# A minibinder against an ADF-H domain from Spiruromorpha

The target is an ADF-H (actin-depolymerizing factor homology) domain-containing protein from Spiruromorpha nematodes. The site combines its N-terminal stretch, the edges of several strands, and a loop leading into a helix. The binder has 66 residues and presents two helices and their connecting loop.

Target sequence: MLIKGLFLPIFDWTVHGAVEMGTLKICAVPADVKDELERFRFSRKRSTNALILKIDPVKQLIVLDRKLENCDPSVISDELPVQQPRYIVISYERVHDDGRLSYPLCLILYSPPGCCPQLRVMYAGSRNNLAKECQLNKNLEIREADELTKELLESKL

Starting binder: QRISEARRKELKARLKDLDTATKTLVDEAWERNGIEGGDPEYTEEESNLHFRLYVNITKVEDELKQ

Co-folded model of the target and the binder:
């Protein structure tokens, strides 16, 4: 099957590296990512921080994509691919009306409208296990990167 | 397993081509049966190609981390 004007690069790259379409199963969180999540949970950094995670569909594993420190939600939003899903683990610096600071943790599934259907299923299916590994009670789903705002986080956290 | 600068440049160009191919696939599916704010409906061939594009993007990204 040909896609307009893109036949040769796609065809050439898939000749020897073709991967069978993955089965629908829960992707594992490998030990190095578990260690990173643990370090993230117990960080004493007084700022908004985030981990962006993705699924490796060949290995059926959740892997670290990006680590962001001292970031606005808009910085996190800018790191999200337009057509690919991601998980975001955020520690959000919340200033309460009385001046008290807190750092609520949240798992966010970013599931954009144009992403691959098989990936959408893999991300949706693996979300609860990842939330358990992060020891998080709060998780959210967004469909557009620009939904990730200070306003959203403060309304839901 | 460090990659050369020439290889790195080639991989970045391939990543850009893969991203463009993905966008083209999504745009064509959208033109066929997309609803504003909803997901496009993919044919089986488009869905399989989209997945293969993601797999290849992942491999390129992993090699670029070396």
């Amino acid at each position: 099957m040909l896609i307009k004007g893109l036949f040769l690069p796609i065809f050439d790259w898939t000749v020897h590296g073709a991967v069978e379409m993955g089965t629908l199963k829960i992707c594992a969180v490998p030990a190095d990512v578990k260690d990173e999540l643990e370090r993230f949970r117990f960080s004493r950094k007084r700022s908004t921080n985030a981990l962006i995670l993705k699924i490796d569909p060949v290995k059926q594993l959740i892997v670290l994509d990006r680590k962001l420190e001292n970031c606005d939600p808009s910085v996190i939003s800018d790191e999200l691919p337009v057509q690919q899903p991601r998980y975001i683990v955020i520690s959000y610096e919340r200033v309460h009306d009385d001046g008290r600071l807190s750092y609520p943790l949240c798992l966010i599934l970013y599931s954009p409208p144009g992403c691959c259907p098989q990936l959408r299923v893999m991300y949706a299916g693996s979300r609860n296990n990842l939330a358990k590994e992060c020891q998080l009670n709060k998780n959210l789903e967004i469909r557009e990167a620009d939904e990730l705002t200070k306003e959203l986080l403060e309304s839901k956290l | 397993q460090r990659i050369s600068e020439a290889r790195r440049k080639e991989l970045k160009a391939r990543l850009k081509d893969l991203d463009t191919a993905t966008k083209t696939l999504v745009d064509e599916a959208w033109e066929r049966n997309g609803i504003e704010g909803g997901d496009p409906e993919y044919t089986e061939e488009e869905s399989n190609l989209h997945f293969r594009l993601y797999v290849n993007i992942t491999k390129v990204e992993d090699e670029l981390k070396q």

All structures and binding effects here are computed, not measured. Each design makes one mutation in the parent, the best binder so far, which stays in place unless a design beats it.

## Along helix 2

The first mutation is T58V, at a binder threonine that only grazes the target's Asp56 and Pro57. Checked in silico, it looks like a large downgrade in binding. The binder docks differently, with Val58 against the target's Pro117 and Arg120. Trading a hydroxyl for a methyl may favor another hydrophobic patch, though the contacts don't say why that arrangement is poorer.

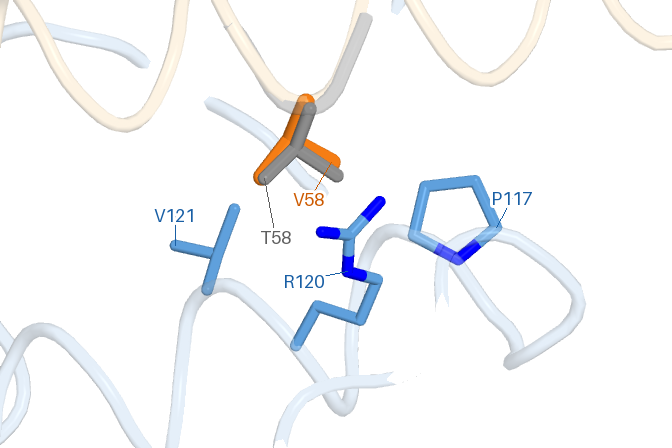
T58V near the target's Pro117, Arg120 and Val121, with the old binder laid onto the new pose; the old side chain is gray, the new one orange and target residues blue. Here and below, any dashes link polar atoms that lie close in one sampled model; the discussion ignores those that don't recur across predictions.

R52E reverses the charge of a binder residue that brushes the target's Thr14 and Val19. It makes predicted binding much stronger and becomes the parent. Glu52 has no lasting contact of its own, but the binder's Trp30 now meets target Pro113, while its Asp39 hydrogen-bonds to the backbone of target Gly114 and its Tyr42 rests on that glycine. The benefit seems indirect, perhaps a better seating of the whole binder.

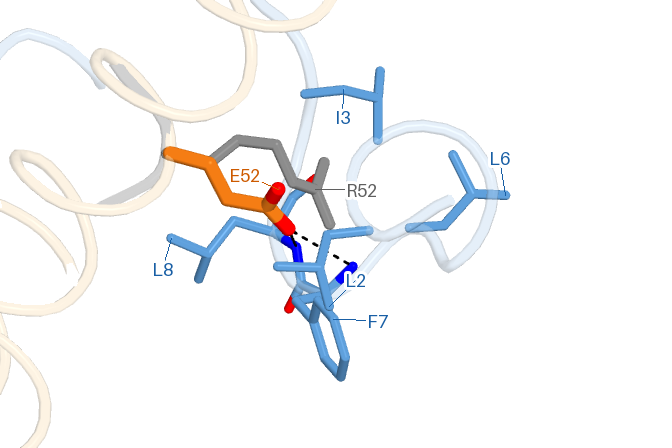
R52E, with the old binder laid onto the new pose, near the target's Leu2, Ile3, Leu6, Phe7 and Leu8.

## Helix 1 and the start of helix 2

W30R replaces the binder tryptophan lying on the target's Pro113. With it, the binder is predicted to rank far below the parent. Arg30 only skims target Gln83, Pro113 and Gly114, and the binder's Pro40, Tyr42 and His50 lose contacts with Gly114. A flexible, charged chain is probably a poor substitute for a flat ring against proline.

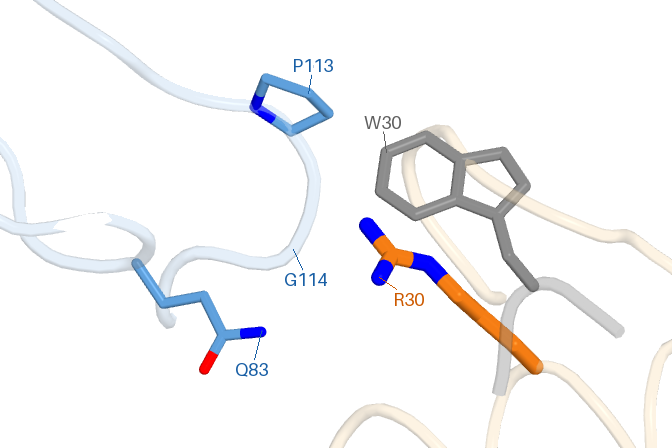
W30R beside the target's Gln83, Pro113 and Gly114.

S47A removes the hydroxyl from a binder serine in light contact with the target's Cys116, Pro117 and Gln118. The mutation is binding-neutral in the model and is not kept. Ala47 sits against Pro117, so either small side chain appears to serve.

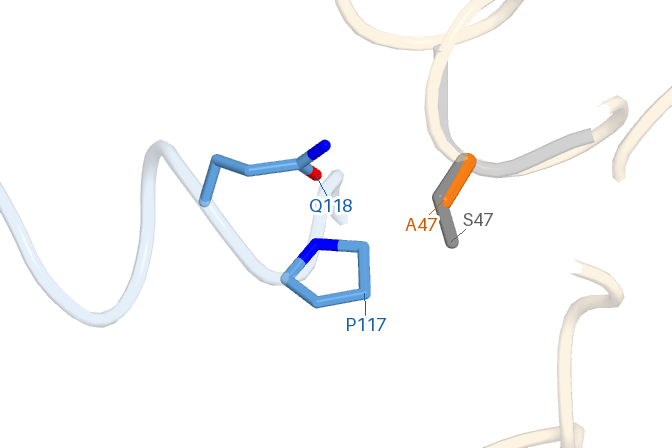
S47A, with the old binder laid onto the new pose, beside the target's Pro117 and Gln118.

The binder's Lys16, in helix 1, has no persistent contact with the target. When K16R goes in, predicted affinity holds, and the parent stays. Arg16 also stays clear of the target, and the charge is preserved, so there is little to change.

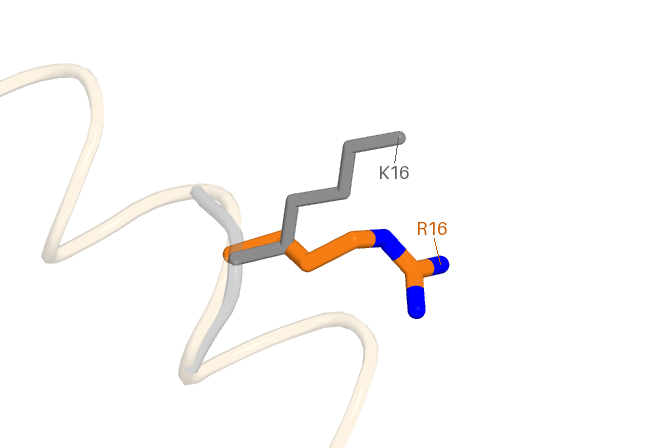
K16R, with no target residue close enough to draw.

## The face opposite the target's Pro57

Y54L changes a binder tyrosine that lies against the target's Pro57, Gln84 and Leu119 and hydrogen-bonds to Tyr123 and the Ile55 backbone. Computationally, it looks like a severe downgrade. Leu54 reaches only target Cys116, the pose shifts, and the binder's Tyr42 and His50 lose contacts with target Gly114. Leucine is hydrophobic but seemingly lacks the reach and polar tip this spot needs.

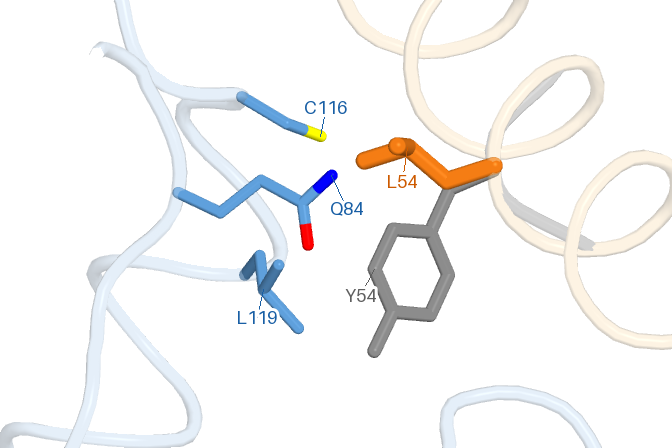
Y54L, with the old binder laid onto the new pose, near the target's Gln84, Cys116 and Leu119.

D62N neutralizes a binder aspartate that forms a salt bridge with the target's Lys54 but also sits near the like-charged Asp56. It makes modelled binding weaker. Asn62 hydrogen-bonds to Asp56 and gives up the bridge, suggesting that the attraction to lysine outweighs the neighboring repulsion.

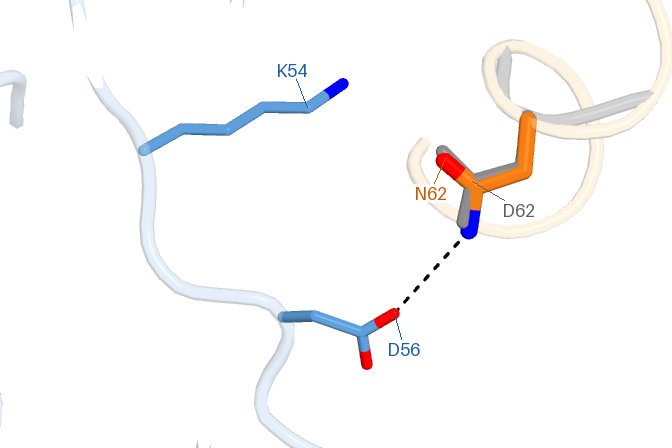
D62N, with the old binder laid onto the new pose, beside the target's Lys54 and Asp56.

F51R replaces the binder ring nestled among the target's Pro57, Cys116 and Leu119. With this mutation, the binder is expected to rank well below the parent. No reliable docking emerges, so there are no new contacts to read. Burying a charge among those nonpolar side chains is the likely problem.

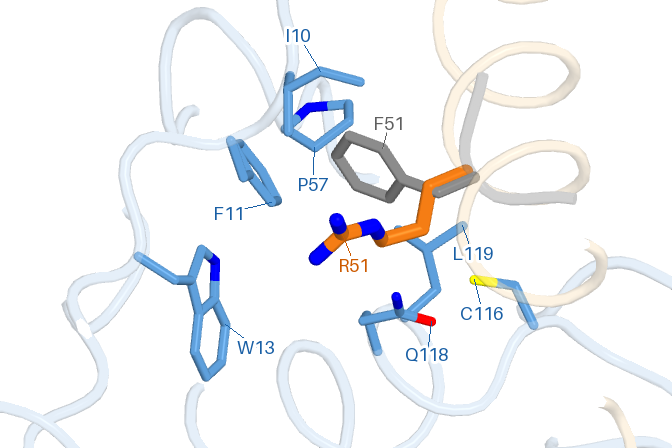
F51R, laid onto the parent's pose, among the target's Trp13, Pro57, Cys116, Gln118 and Leu119.

Y54Q puts an amide in place of the binder tyrosine that bonds to the target's Ile55 and Tyr123. It is a predicted loss for binding. Gln54 keeps only the contact with target Leu119, and the binder's His50 loses its hydrogen bonds to the backbone of target Gly114 and Cys116. Neither leucine nor glutamine reproduces tyrosine, which argues for having ring and hydroxyl together.

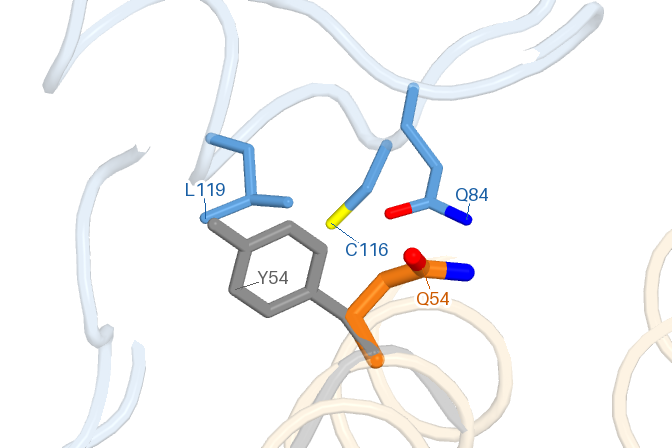
Y54Q, with the old binder laid onto the new pose, near the target's Gln84, Cys116 and Leu119.

## Around the target's Pro113 and Gly114

Y42F strips the hydroxyl from a tyrosine in the binder's loop that hydrogen-bonds to the target's Gly114 backbone and touches Gly114 and Pro117. When it goes in, computed affinity falls. Phe42 lies along target Gly114, Cys115 and Cys116 without that bond, and the binder's Asp39 loses its own bond to Gly114. The hydroxyl probably helps hold the two loops in register.

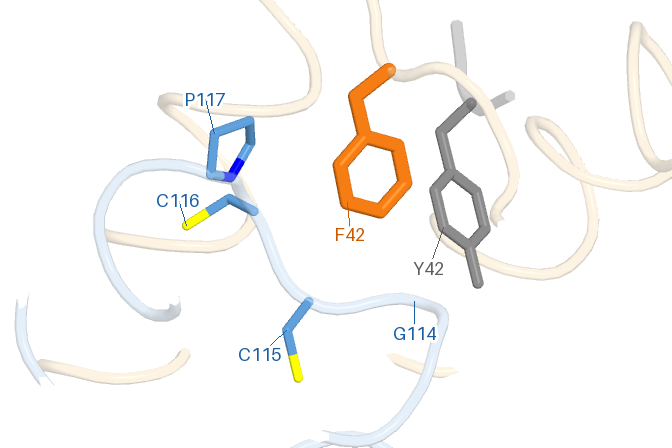
Y42F alongside the target's Gly114, Cys115, Cys116 and Pro117.

W30I swaps the binder's indole, resting on the target's Pro113, for a smaller branched side chain. In silico, it looks like a downgrade. Ile30 fails to hold any target contact, and the binder's Tyr42 leaves target Pro117. Together with the arginine result, this suggests that a broad ring suits the position better than either a charge or a short hydrophobe.

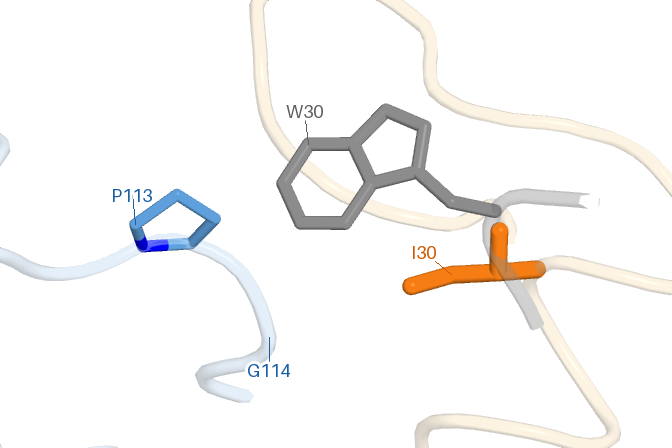
W30I near the target's Pro113 and Gly114.

V26Y enlarges a binder valine that leans on the target's Gln83. It makes predicted binding weaker. Tyr26 extends to target Pro113 and Gly114 as well, but the binder's Trp30 comes off Pro113, and its Asp39 and Pro40 lose contacts with Gly114. The new ring appears to take surface its neighbors were already using.

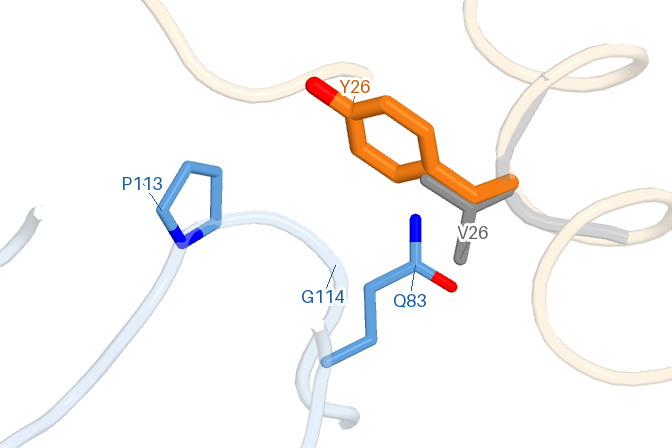
V26Y, with the old binder laid onto the new pose, against the target's Gln83, Pro113 and Gly114.

## The flanks of the two helices

I57T makes a binder position more polar where it just brushes the target's Gln84. With it, the binder is predicted to rank alongside the parent, which is retained. Thr57 brushes Gln84 in the same way, and so slight a contact seems indifferent to polarity.

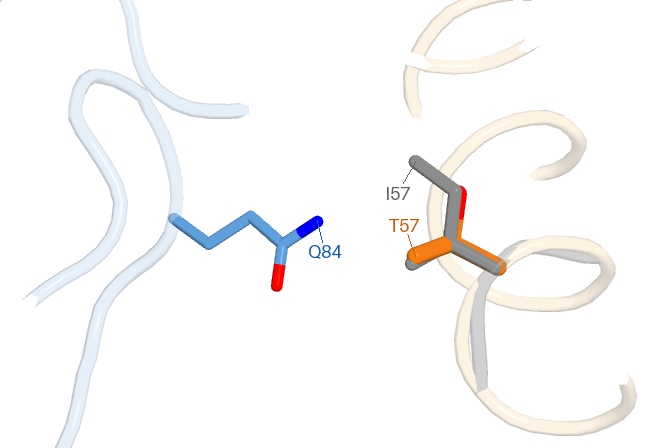
I57T, with the old binder laid onto the new pose, beside the target's Gln84.

D27A removes a charge from the binder's helix 1, at a residue with no regular target partner. It is a predicted gain for binding and becomes the parent, joining R52E. Ala27 has no partner either, but the binder's Gly38 now makes a backbone-to-backbone hydrogen bond with target Gly114, and its Asp39 settles on target Pro113. The binder's Trp30, Pro40 and Tyr42 give up their packing on that loop, so the Trp30 contact is apparently replaceable. Alanine favors helices more than aspartate does and may help position the adjoining loop.

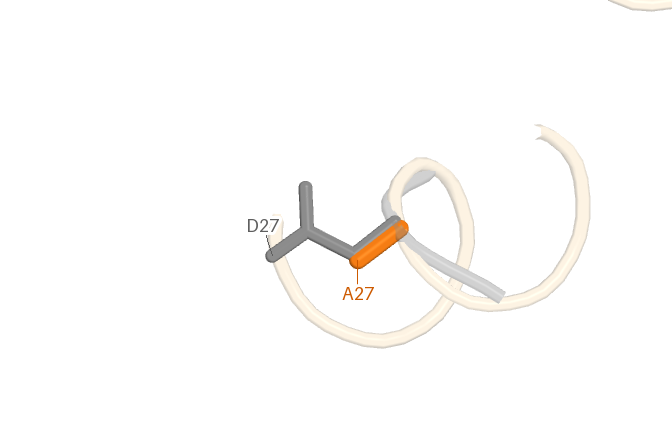
D27A, with the old binder laid onto the new pose and no target residue close enough to draw.

The binder's Leu25, on the same helix, makes no sustained contact with the target. When L25R goes in, modelled affinity drops sharply. Arg25 makes none either, yet the binder's Leu18 leaves target Phe11, and both the Gly38 bond and the Asp39 contact with target Pro113 disappear. The leucine may support the binder's own fold, though the contacts cannot establish that.

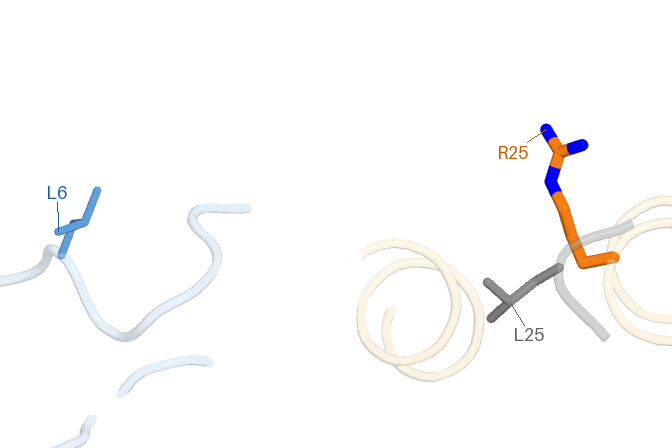
L25R near the target's Leu6.

E61Y replaces a binder glutamate that forms salt bridges with the target's Lys54 and Arg86, despite the target's Asp65 nearby. Checked computationally, it looks like a major downgrade. The model cannot place this binder with any certainty. Presumably a bulky neutral ring cannot stand in for a carboxylate between those positive charges.

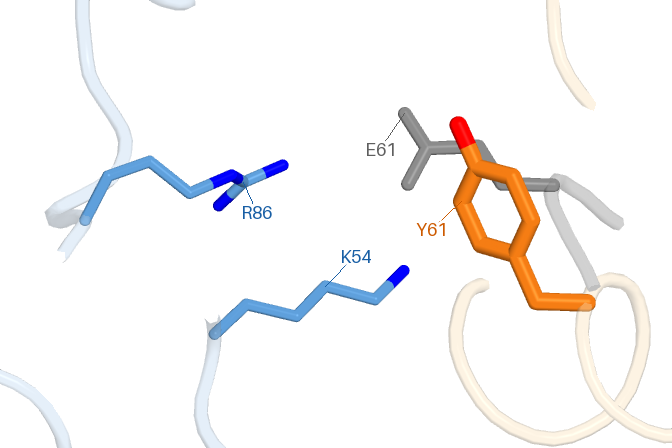
E61Y beside the target's Lys54 and Arg86.

## Facing the target's N-terminal stretch

L49F enlarges a binder leucine that touches the target's Ile3 and Trp13. It makes expected binding much weaker. Phe49 keeps both partners and adds target Met1, but the binder's Glu52 leaves Trp13, its Asp39 leaves target Pro113, and its His50 loses the bond to target Gly114. The extra bulk may nudge helix 2 out of position.

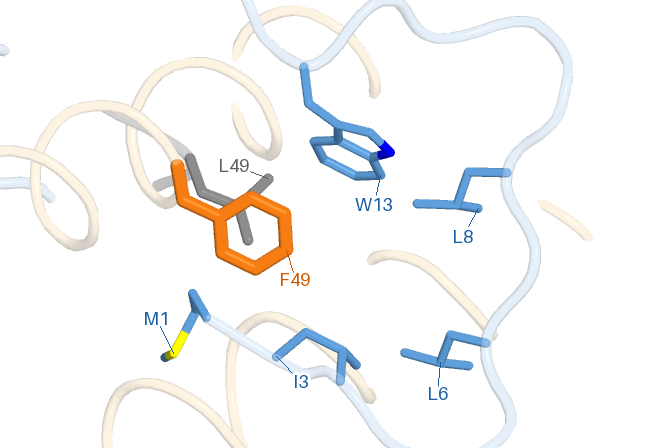
L49F among the target's Met1, Ile3, Leu6, Leu8 and Trp13.

T24W puts an indole where a small binder threonine meets the target's Leu6. With it, the binder is predicted to rank far below the parent. No trustworthy pose is found, so crowding at this close approach is a plausible but unconfirmed reason.

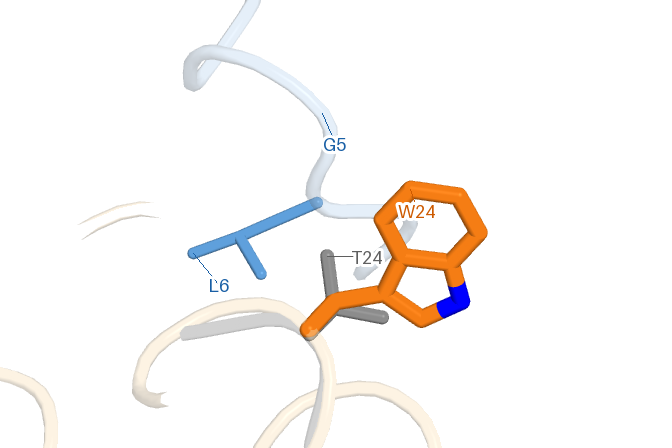
T24W, laid onto the parent's pose, beside the target's Gly5 and Leu6.

E52R restores the binder's original arginine, where glutamate now rests against the target's Trp13. It is a large predicted loss for binding. Arg52 still touches Trp13, while the binder's Asn48 gains target Met21 and its Lys65 loses a bond to the backbone of target Leu64. Glutamate is thus preferred both with and without D27A, but these contacts don't explain why.

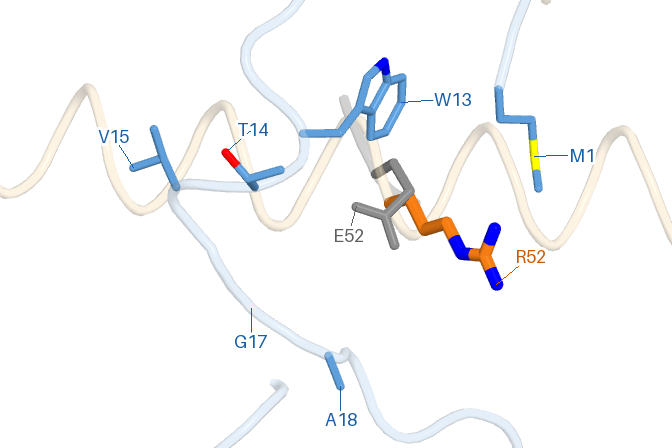
E52R near the target's Met1, Trp13, Thr14, Val15, Gly17 and Ala18.

## What the target wants

The best design carries R52E and D27A. It is predicted to bind far better than the start, with a confidently modelled interface.

Final binder: QRISEARRKELKARLKDLDTATKTLVAEAWERNGIEGGDPEYTEEESNLHFELYVNITKVEDELKQ

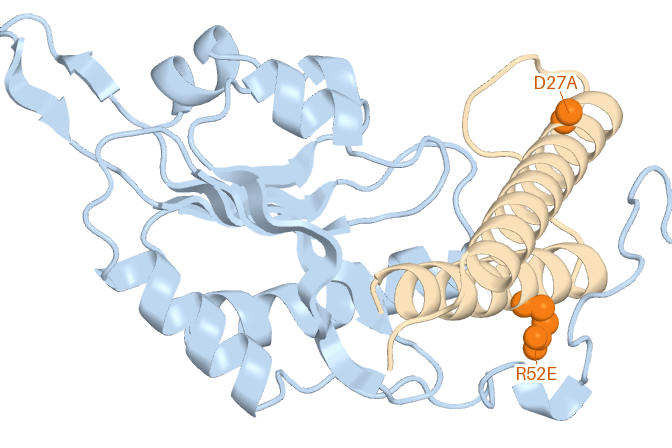
The final complex, with the target pale blue, the binder pale orange and the side chains that differ from the start as orange spheres.

The predictions favor an aromatic center on the binder's helix 2: Phe51 among the target's Pro57, Cys116 and Leu119, and Tyr54 reaching the target's Ile55 backbone and Tyr123. On one side, the binder's Gly38, Asp39, Tyr42 and His50 hydrogen-bond to the backbone of target Gly114, and its Asp39 also pairs with target Arg120 and Arg143. Of these binder residues only Tyr42 is tested, and its hydroxyl is favored. On the other side, the binder's Glu61 and Asp62 are best left acidic to meet target Lys54, with Glu61 also reaching Arg86.

Around that center, the models prefer the binder's modest Thr24, Val26 and Leu49 to aromatic replacements. They also favor Leu25, Ala27, Trp30, Glu52 and Thr58, although these have little direct contact in the final complex. Binder positions 16, 47 and 57 tolerate the substitutions tried. The predictions argue against arginine at binder positions 25, 30, 51 and 52, and against bulk that gains a local contact while loosening the hold on the target's Gly114 loop.